# Antibody contacts around an acidic loop of a Hahella polyketide synthase protein

A loop glutamate stood out in the starting model of this site, where all three heavy-chain CDRs met its side chain or backbone. The target came from a Hahella protein annotated as "polyketide synthase modules and related protein", and may be a single domain of it. The binder was an antibody Fv.

Target sequence: MKLEKEYIVSFILDRASELTKTSREQLIGDTALASIGVDSLYAVLICGRLEDHFGIEIEPILMFEHRTANEVADALLKMAQPV

Starting Fv: VH: DVQLQESGPSLVKPSQTLSLTCSVTGDSITGRYWSWIRKFPGNRLEYMGYVYSPVGPRYNPSLKSRISITRDTSKNQYYLDLNSVTTEDTATYYCANLRRGYWGQGTLVTVSA VL: DIVLTQSPATLSVTPGNSVSLSCRASQSVNILLHWYQQKSHESPRLLIKYATQLMSGIPSRFRGRGRGTRFRLSINSVETEDFGMYFCQQLASWPYTFGGGTKLEIK

All structures and binding outcomes here were computed, and none was backed by experiment. Binder residues carry HC (heavy chain) or LC (light chain), and unprefixed residues belong to the target. Numbering runs sequentially along each chain, without an antibody scheme.

Initially, the heavy chain gathered around that glutamate, Glu57, and reached Glu51, Glu59 and Met79. The light chain covered a largely nonpolar helical surface including Val44, Pro60, Ile61 and Phe64. Each trial was built on and compared with the incumbent, the best design so far.

## The acidic loop and its borders

In trial 1, the binder was altered by HC p.Tyr33Phe/HC p.Ser53Arg/LC p.Gln53Met. Its predicted grip tightened, and it became the incumbent. HC Phe33 kept the tyrosine's packing against Glu57, Ile58 and Glu59 and its main-chain hydrogen bond to Glu57, so the hydroxyl looked dispensable. HC 53 made no stable contact before or after, and HC Arg100 stopped packing against Glu57. LC Met53 settled against Leu41, which glutamine had only grazed. That hydrophobic match plausibly helped, although it was not tested alone.

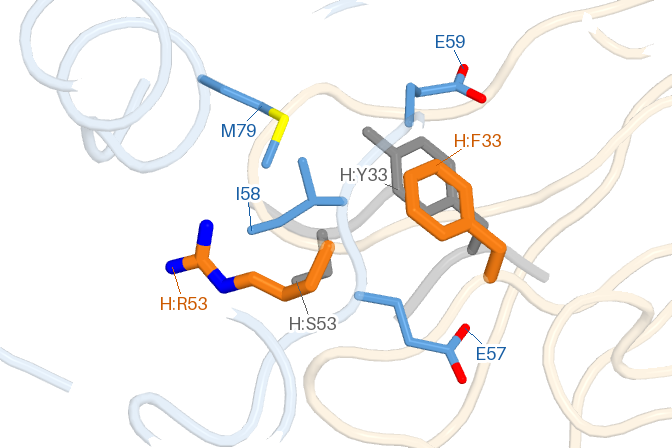
HC p.Tyr33Phe/HC p.Ser53Arg near Glu57, Ile58, Glu59 and Met79, with old side chains gray, new ones orange and target residues blue. Here and below, any dashes link polar atoms that lie close in one sampled model; the text counts only contacts that most of the models share.

Computationally, the trial 2 binder carrying HC p.Gly56Leu/HC p.Arg99Lys/LC p.Asn30Ile/LC p.Trp94His bound more favorably than the incumbent and replaced it. HC Lys99 preserved arginine's salt bridge to Glu51, packing against Glu57 and hydrogen bond to the Ile58 backbone. LC Ile30 stayed against Phe64, while the hydrogen bonds from LC Asn30 and LC Arg67 to Ser40 disappeared. Neither HC 56 nor LC 94 engaged the target steadily. Isoleucine may have suited Phe64 better, but the contacts offered no clear explanation.

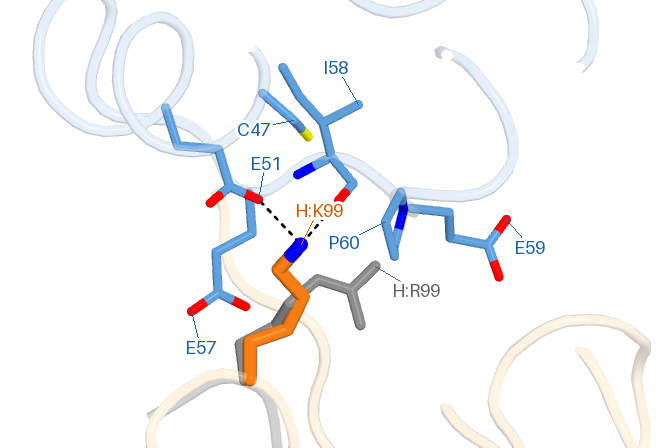
HC p.Arg99Lys beside Glu51, Glu57 and Ile58.

Swapping in HC p.Gly31Leu/HC p.Arg32Lys/HC p.Tyr52Phe in trial 3 left a weaker predicted binder, and the incumbent stood. HC Leu31 added packing against Ile56. HC Lys32 lost arginine's salt bridge to Glu57, and HC Phe52 kept Met79 but lacked the hydroxyl that had bonded to the Glu57 backbone. Across the interface, LC Leu32 lost Ile61 and Phe64 as LC Ile30 gained Ser40 and Leu41. The cost could not be assigned to one replacement.

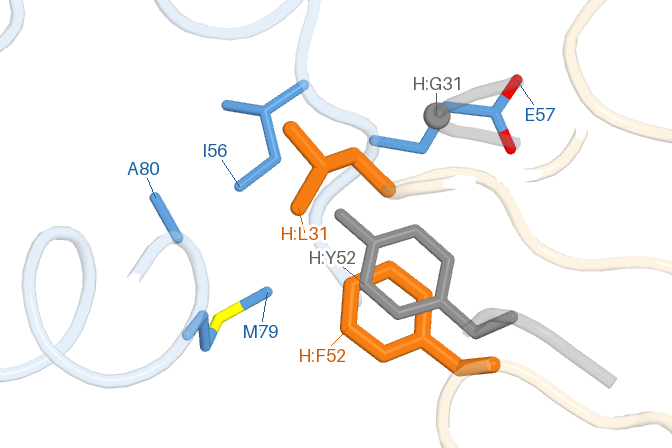
HC p.Gly31Leu/HC p.Tyr52Phe with Ile56, Glu57 and Met79.

## The helical surface and the aromatic contacts

Trial 4 altered the binder by HC p.Tyr52Ser/HC p.Arg53Lys/LC p.Tyr50Met. Its modelled grip loosened greatly, and the variant was dropped. HC Ser52 lost both Met79 and Glu57, while HC 53 remained unengaged. LC Met50 merely brushed Val44, where tyrosine had rested against Val44 and Pro60. Packing against Ile58 and Ile61 also suffered. Removing two broad rings probably left both chains poorly supported.

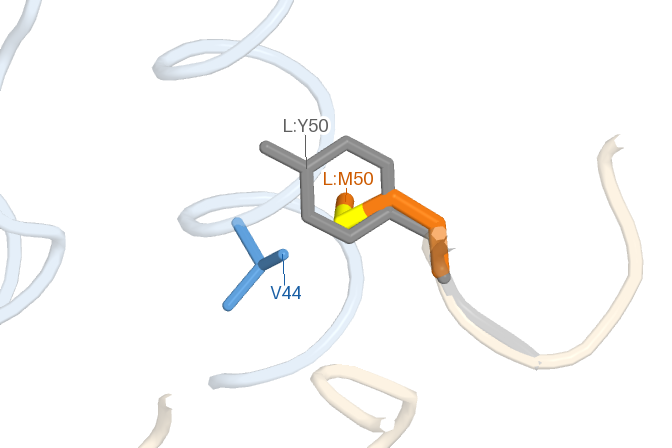
LC p.Tyr50Met beside Val44, with the old binder superimposed on the new pose.

In trial 5, the binder carrying HC p.Val55Arg/HC p.Asn97Lys/LC p.Leu32Gly was computed to bind far less favorably than the incumbent and was discarded. It could not be placed reliably, leaving only the old contacts as evidence. HC Val55 had skimmed Val83, HC Asn97 had hydrogen-bonded to Glu57, and LC Leu32 had nestled against Pro60, Ile61 and Phe64. Glycine presumably left that patch uncovered, and lysine may have been too long for the asparagine's place.

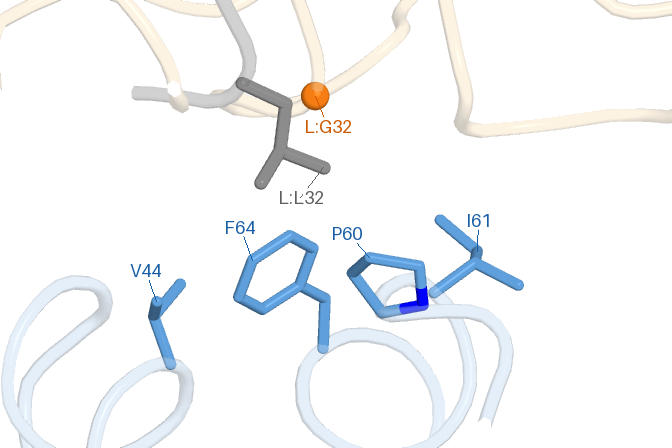
LC p.Leu32Gly with Val44, Pro60, Ile61 and Phe64.

Introducing HC p.Arg32Lys/HC p.Phe33Trp/HC p.Tyr52Glu/HC p.Lys99Arg in trial 6 gave a much weaker predicted binder, which was not kept. HC Lys32 hardly reached Glu57, HC Trp33 lost Ile58, HC Glu52 held no lasting contact, and HC Arg99 retained only the Glu51 salt bridge. Arginine had made fuller contacts there in the starting design, so the likelier causes were the bulky indole and a carboxylate introduced near an acidic loop.

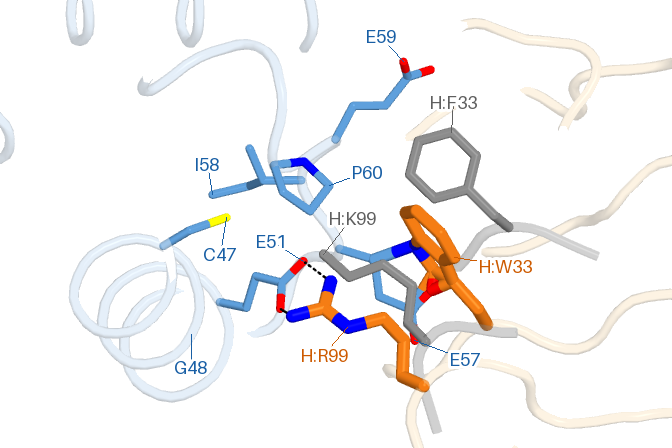
HC p.Lys99Arg/HC p.Phe33Trp with Glu51, Glu57, Ile58 and Glu59.

For trial 7, the binder was altered by HC p.Phe33Ser/HC p.Arg53Lys/LC p.Tyr50Trp/LC p.Ala92Ile. Its predicted hold weakened sharply, and the incumbent remained. HC Ser33 kept the main-chain hydrogen bond but none of the ring's packing, and HC Gly31 and HC Arg32 lost their bonds to Glu57. LC Trp50 kept Val44 but exchanged Pro60 for Gly48. HC Lys53 reached Val83, and LC Ile92 grazed Phe64. The losses suggested that the HC 33 ring helped seat its whole loop.

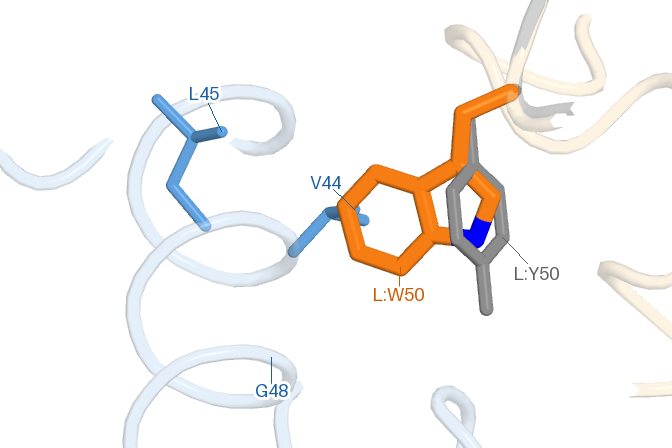
LC p.Tyr50Trp near Val44, Leu45 and Gly48, with the old binder superimposed on the new pose.

## The Ile56 and Met79 flank

Computationally, the trial 8 binder carrying HC p.Arg32Lys/HC p.Tyr52Phe/HC p.Gly101Ala bound more favorably than the incumbent and succeeded it. HC Lys32 lay against Glu57 without the former salt bridge. HC Phe52 traded the hydrogen bond to the Glu57 backbone for packing against Ile56 while keeping Met79, a reasonable setting for a nonpolar ring. HC Ala101 had no stable target contact. Trial 3 had shared the first two replacements, so their value apparently depended on context, perhaps on an indirect effect of the alanine or on retaining HC Gly31.

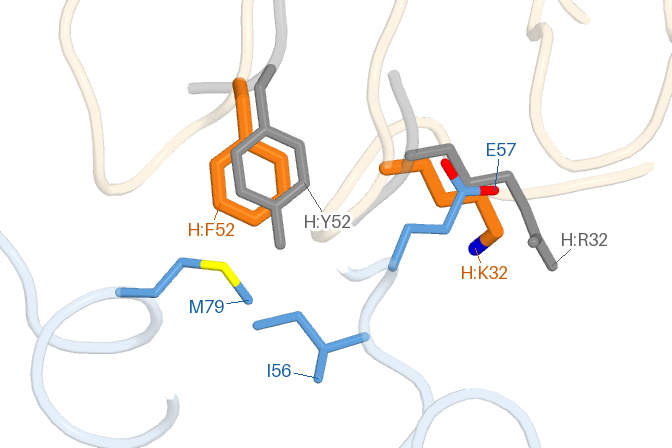
HC p.Tyr52Phe/HC p.Arg32Lys with Ile56, Glu57 and Met79.

Swapping in HC p.Gly31Leu/HC p.Val55Asp/LC p.His94Leu in trial 9 left predicted binding about equal, so the incumbent stayed. HC Leu31 again added Ile56 while keeping its backbone bond to Glu57. HC Asp55 met Val83 more fully, LC Leu94 brushed Glu59, and HC Phe33 and HC Leu56 gained Met79. The extra contacts brought no evident net benefit.

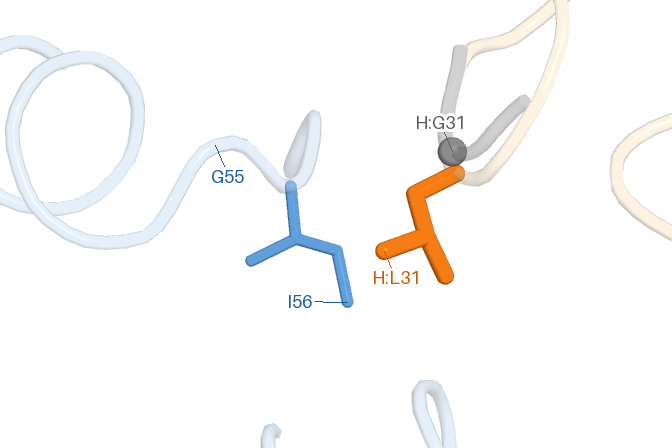
HC p.Gly31Leu beside Gly55 and Ile56.

Trial 10 altered the binder by HC p.Phe52Tyr/HC p.Arg53Ser/HC p.Leu56Gln/LC p.Met53Gln. Its computed grip loosened, and it was set aside. HC Tyr52 recovered its hydrogen bond but lost Ile56. HC Ser53 lacked the bond that the longer arginine had by now formed with the Ala80 backbone, and LC Gln53 only skimmed Leu41. HC 56 stayed unengaged, while HC Tyr50 lost its hydrogen bond to Glu59. The result supported the three earlier replacements that it reversed, though only as a group.

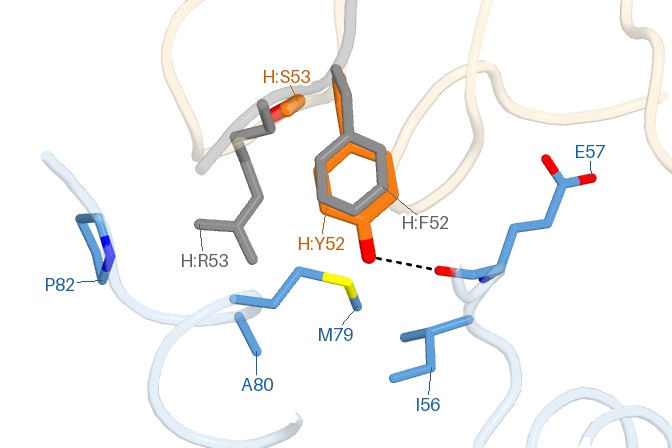
HC p.Phe52Tyr/HC p.Arg53Ser with Ile56, Glu57, Met79 and Ala80.

## Around Glu59, Pro60 and Phe64

In trial 11, the binder carrying HC p.Arg53Trp/HC p.Lys99Trp/LC p.Ile31Thr/LC p.Leu32Tyr was predicted to bind far less favorably than the incumbent and was dropped. No dependable arrangement of the complex emerged. Tryptophan could not have reproduced the HC Lys99 salt bridge to Glu51, and tyrosine may have crowded the space that LC Leu32 had filled. The HC Arg53 bond to Ala80 and LC Ile31 packing against Ser40 and Val44 were also at risk.

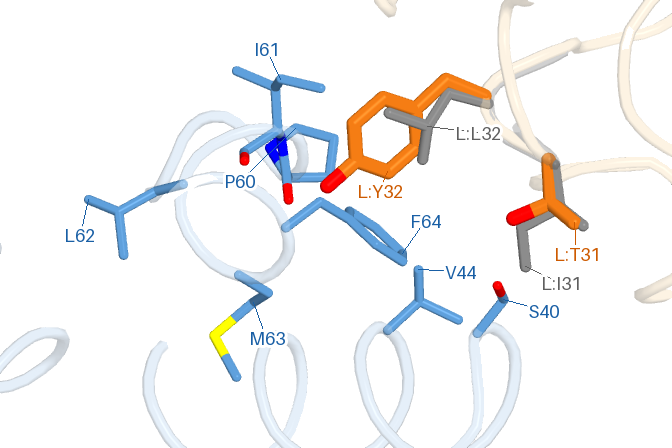
LC p.Leu32Tyr/LC p.Ile31Thr near Ser40, Val44, Pro60 and Phe64, with the variant superimposed on the earlier design's pose.

Introducing HC p.Phe33Tyr/HC p.Arg58Phe/LC p.Tyr96Trp in trial 12 left a weaker binder by prediction, and the incumbent stood. HC Tyr33 lost Ile58, and HC Phe58 lost arginine's faint contact with Glu59. LC Trp96 lay against Glu59 without tyrosine's hydrogen bond. LC His94 gained a bond to that glutamate, but the rearranged partners apparently served it less well.

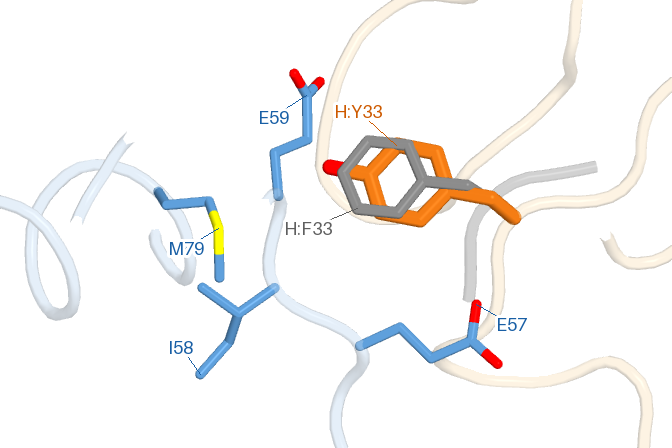
HC p.Phe33Tyr with Glu57, Ile58, Glu59 and Met79.

In trial 13, the binder was altered by HC p.Val55Ile/LC p.Leu32Phe/LC p.Tyr50Met. Its expected grip loosened greatly, and it was discarded. Its placement was too uncertain to read new contacts. HC Val55 had been marginal, whereas LC Leu32 and LC Tyr50 had both pressed against Pro60. The new side chains were all hydrophobic, suggesting that shape mattered here as well as nonpolar character.

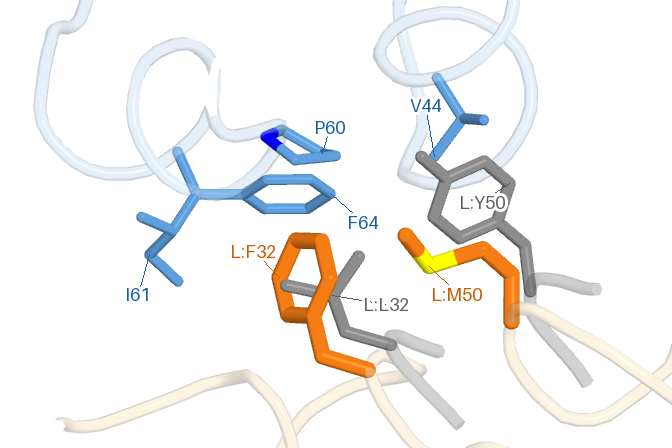
LC p.Leu32Phe/LC p.Tyr50Met with Val44, Pro60, Ile61 and Phe64.

## The rims at Ile56 and Ser40

Computationally, the trial 14 binder carrying HC p.Gly31Ser/HC p.Pro54Asn/LC p.Ala92Val bound comparably to the incumbent, which was retained. HC Ser31 added Ile56 contact and kept the backbone bond to Glu57, an interaction needing no particular side chain. HC 54 still lacked a stable contact, and LC 92 still only grazed Ile61. These positions appeared tolerant of modest changes.

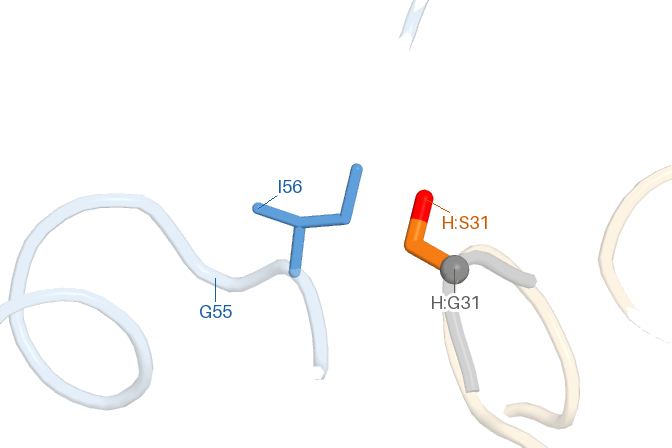
HC p.Gly31Ser beside Gly55 and Ile56.

Swapping in HC p.Pro54Trp/LC p.Ile31Leu/LC p.Tyr50Arg in trial 15 produced a far weaker predicted binder, which was not kept. The complex could not be modelled with confidence. Arginine put a charge where a ring had covered Val44 and Pro60, a likely mismatch. Altered branching at LC 31 or new bulk at the previously unengaged HC 54 could also have contributed.

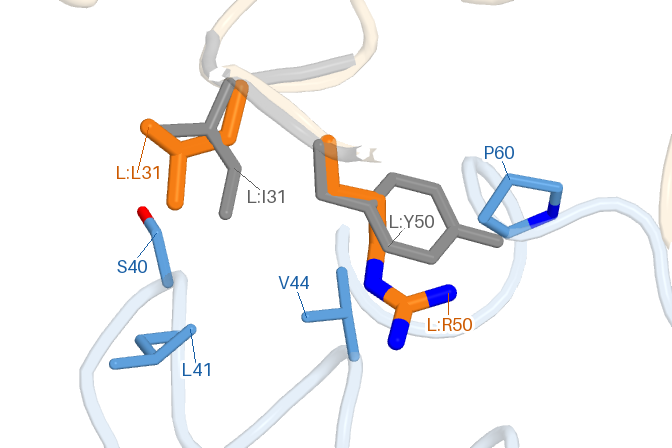
LC p.Ile31Leu/LC p.Tyr50Arg near Ser40, Val44 and Pro60, with the variant superimposed on the earlier design's pose.

Trial 16 altered the binder by LC p.Ile30Val/LC p.Ile31Thr/LC p.Tyr96Trp. Its predicted grip weakened greatly, and the incumbent remained. LC Val30 kept Phe64, but the smaller, more polar LC Thr31 only brushed Ser40, Val44 and Phe64. LC Trp96 again made no hydrogen bond to Glu59. Looser helix packing and that missing bond probably shared the cost.

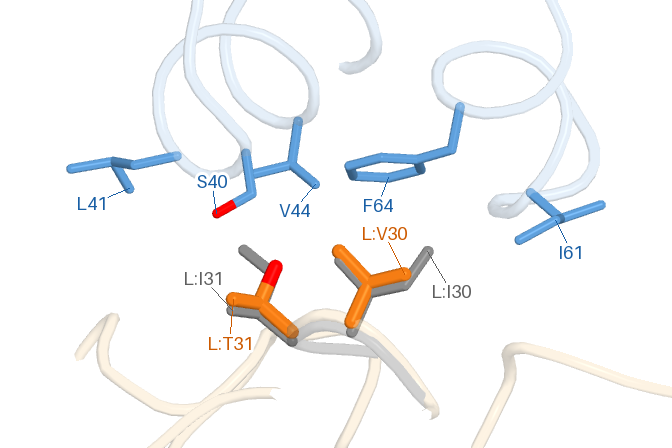
LC p.Ile31Thr/LC p.Ile30Val with Ser40, Val44 and Phe64.

## The whole interface

The best design came from trial 8 and carried the replacements of trials 1, 2 and 8. Its predicted binding was far better than that of the start, and its interface was modelled with confidence.

Final Fv: VH: DVQLQESGPSLVKPSQTLSLTCSVTGDSITGKFWSWIRKFPGNRLEYMGYVFRPVLPRYNPSLKSRISITRDTSKNQYYLDLNSVTTEDTATYYCANLKRAYWGQGTLVTVSA VL: DIVLTQSPATLSVTPGNSVSLSCRASQSVIILLHWYQQKSHESPRLLIKYATMLMSGIPSRFRGRGRGTRFRLSINSVETEDFGMYFCQQLASHPYTFGGGTKLEIK

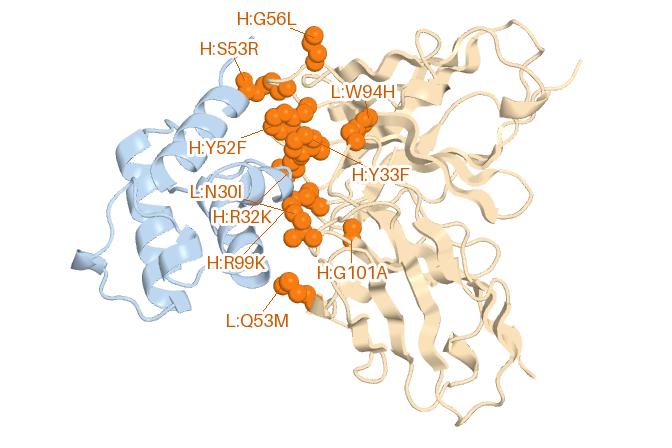
The final complex, with the target pale blue, the binder pale orange and side chains that differ from the start as orange spheres.

Around the acidic loop, the predictions favored hydrogen-bond donors and positive charges: HC Asn97 and HC Arg100 for Glu57, HC Lys99 for Glu51, and HC Tyr50 and LC Tyr96 for Glu59. The main chain of HC 31 and HC 33 also held Glu57. Phenylalanines at HC 33 and HC 52 supplied packing along the loop and against Met79, with HC Arg53 reaching the Ala80 backbone.

On the helical surface, they favored closely fitted hydrophobic side chains: LC Ile30 at Phe64, LC Ile31 at Ser40 and Val44, LC Leu32 across Pro60, Ile61 and Phe64, LC Tyr50 over Val44 and Pro60, and LC Met53 at Leu41.

Replacements always came in groups, so each preference remained an inference. Added rim contact from HC 31 showed no clear benefit. The predictions disfavored designs that removed the ring at HC 33 or HC 52, put tryptophan at HC 33, HC 99 or LC 96, or replaced LC Ile31, LC Leu32 or LC Tyr50.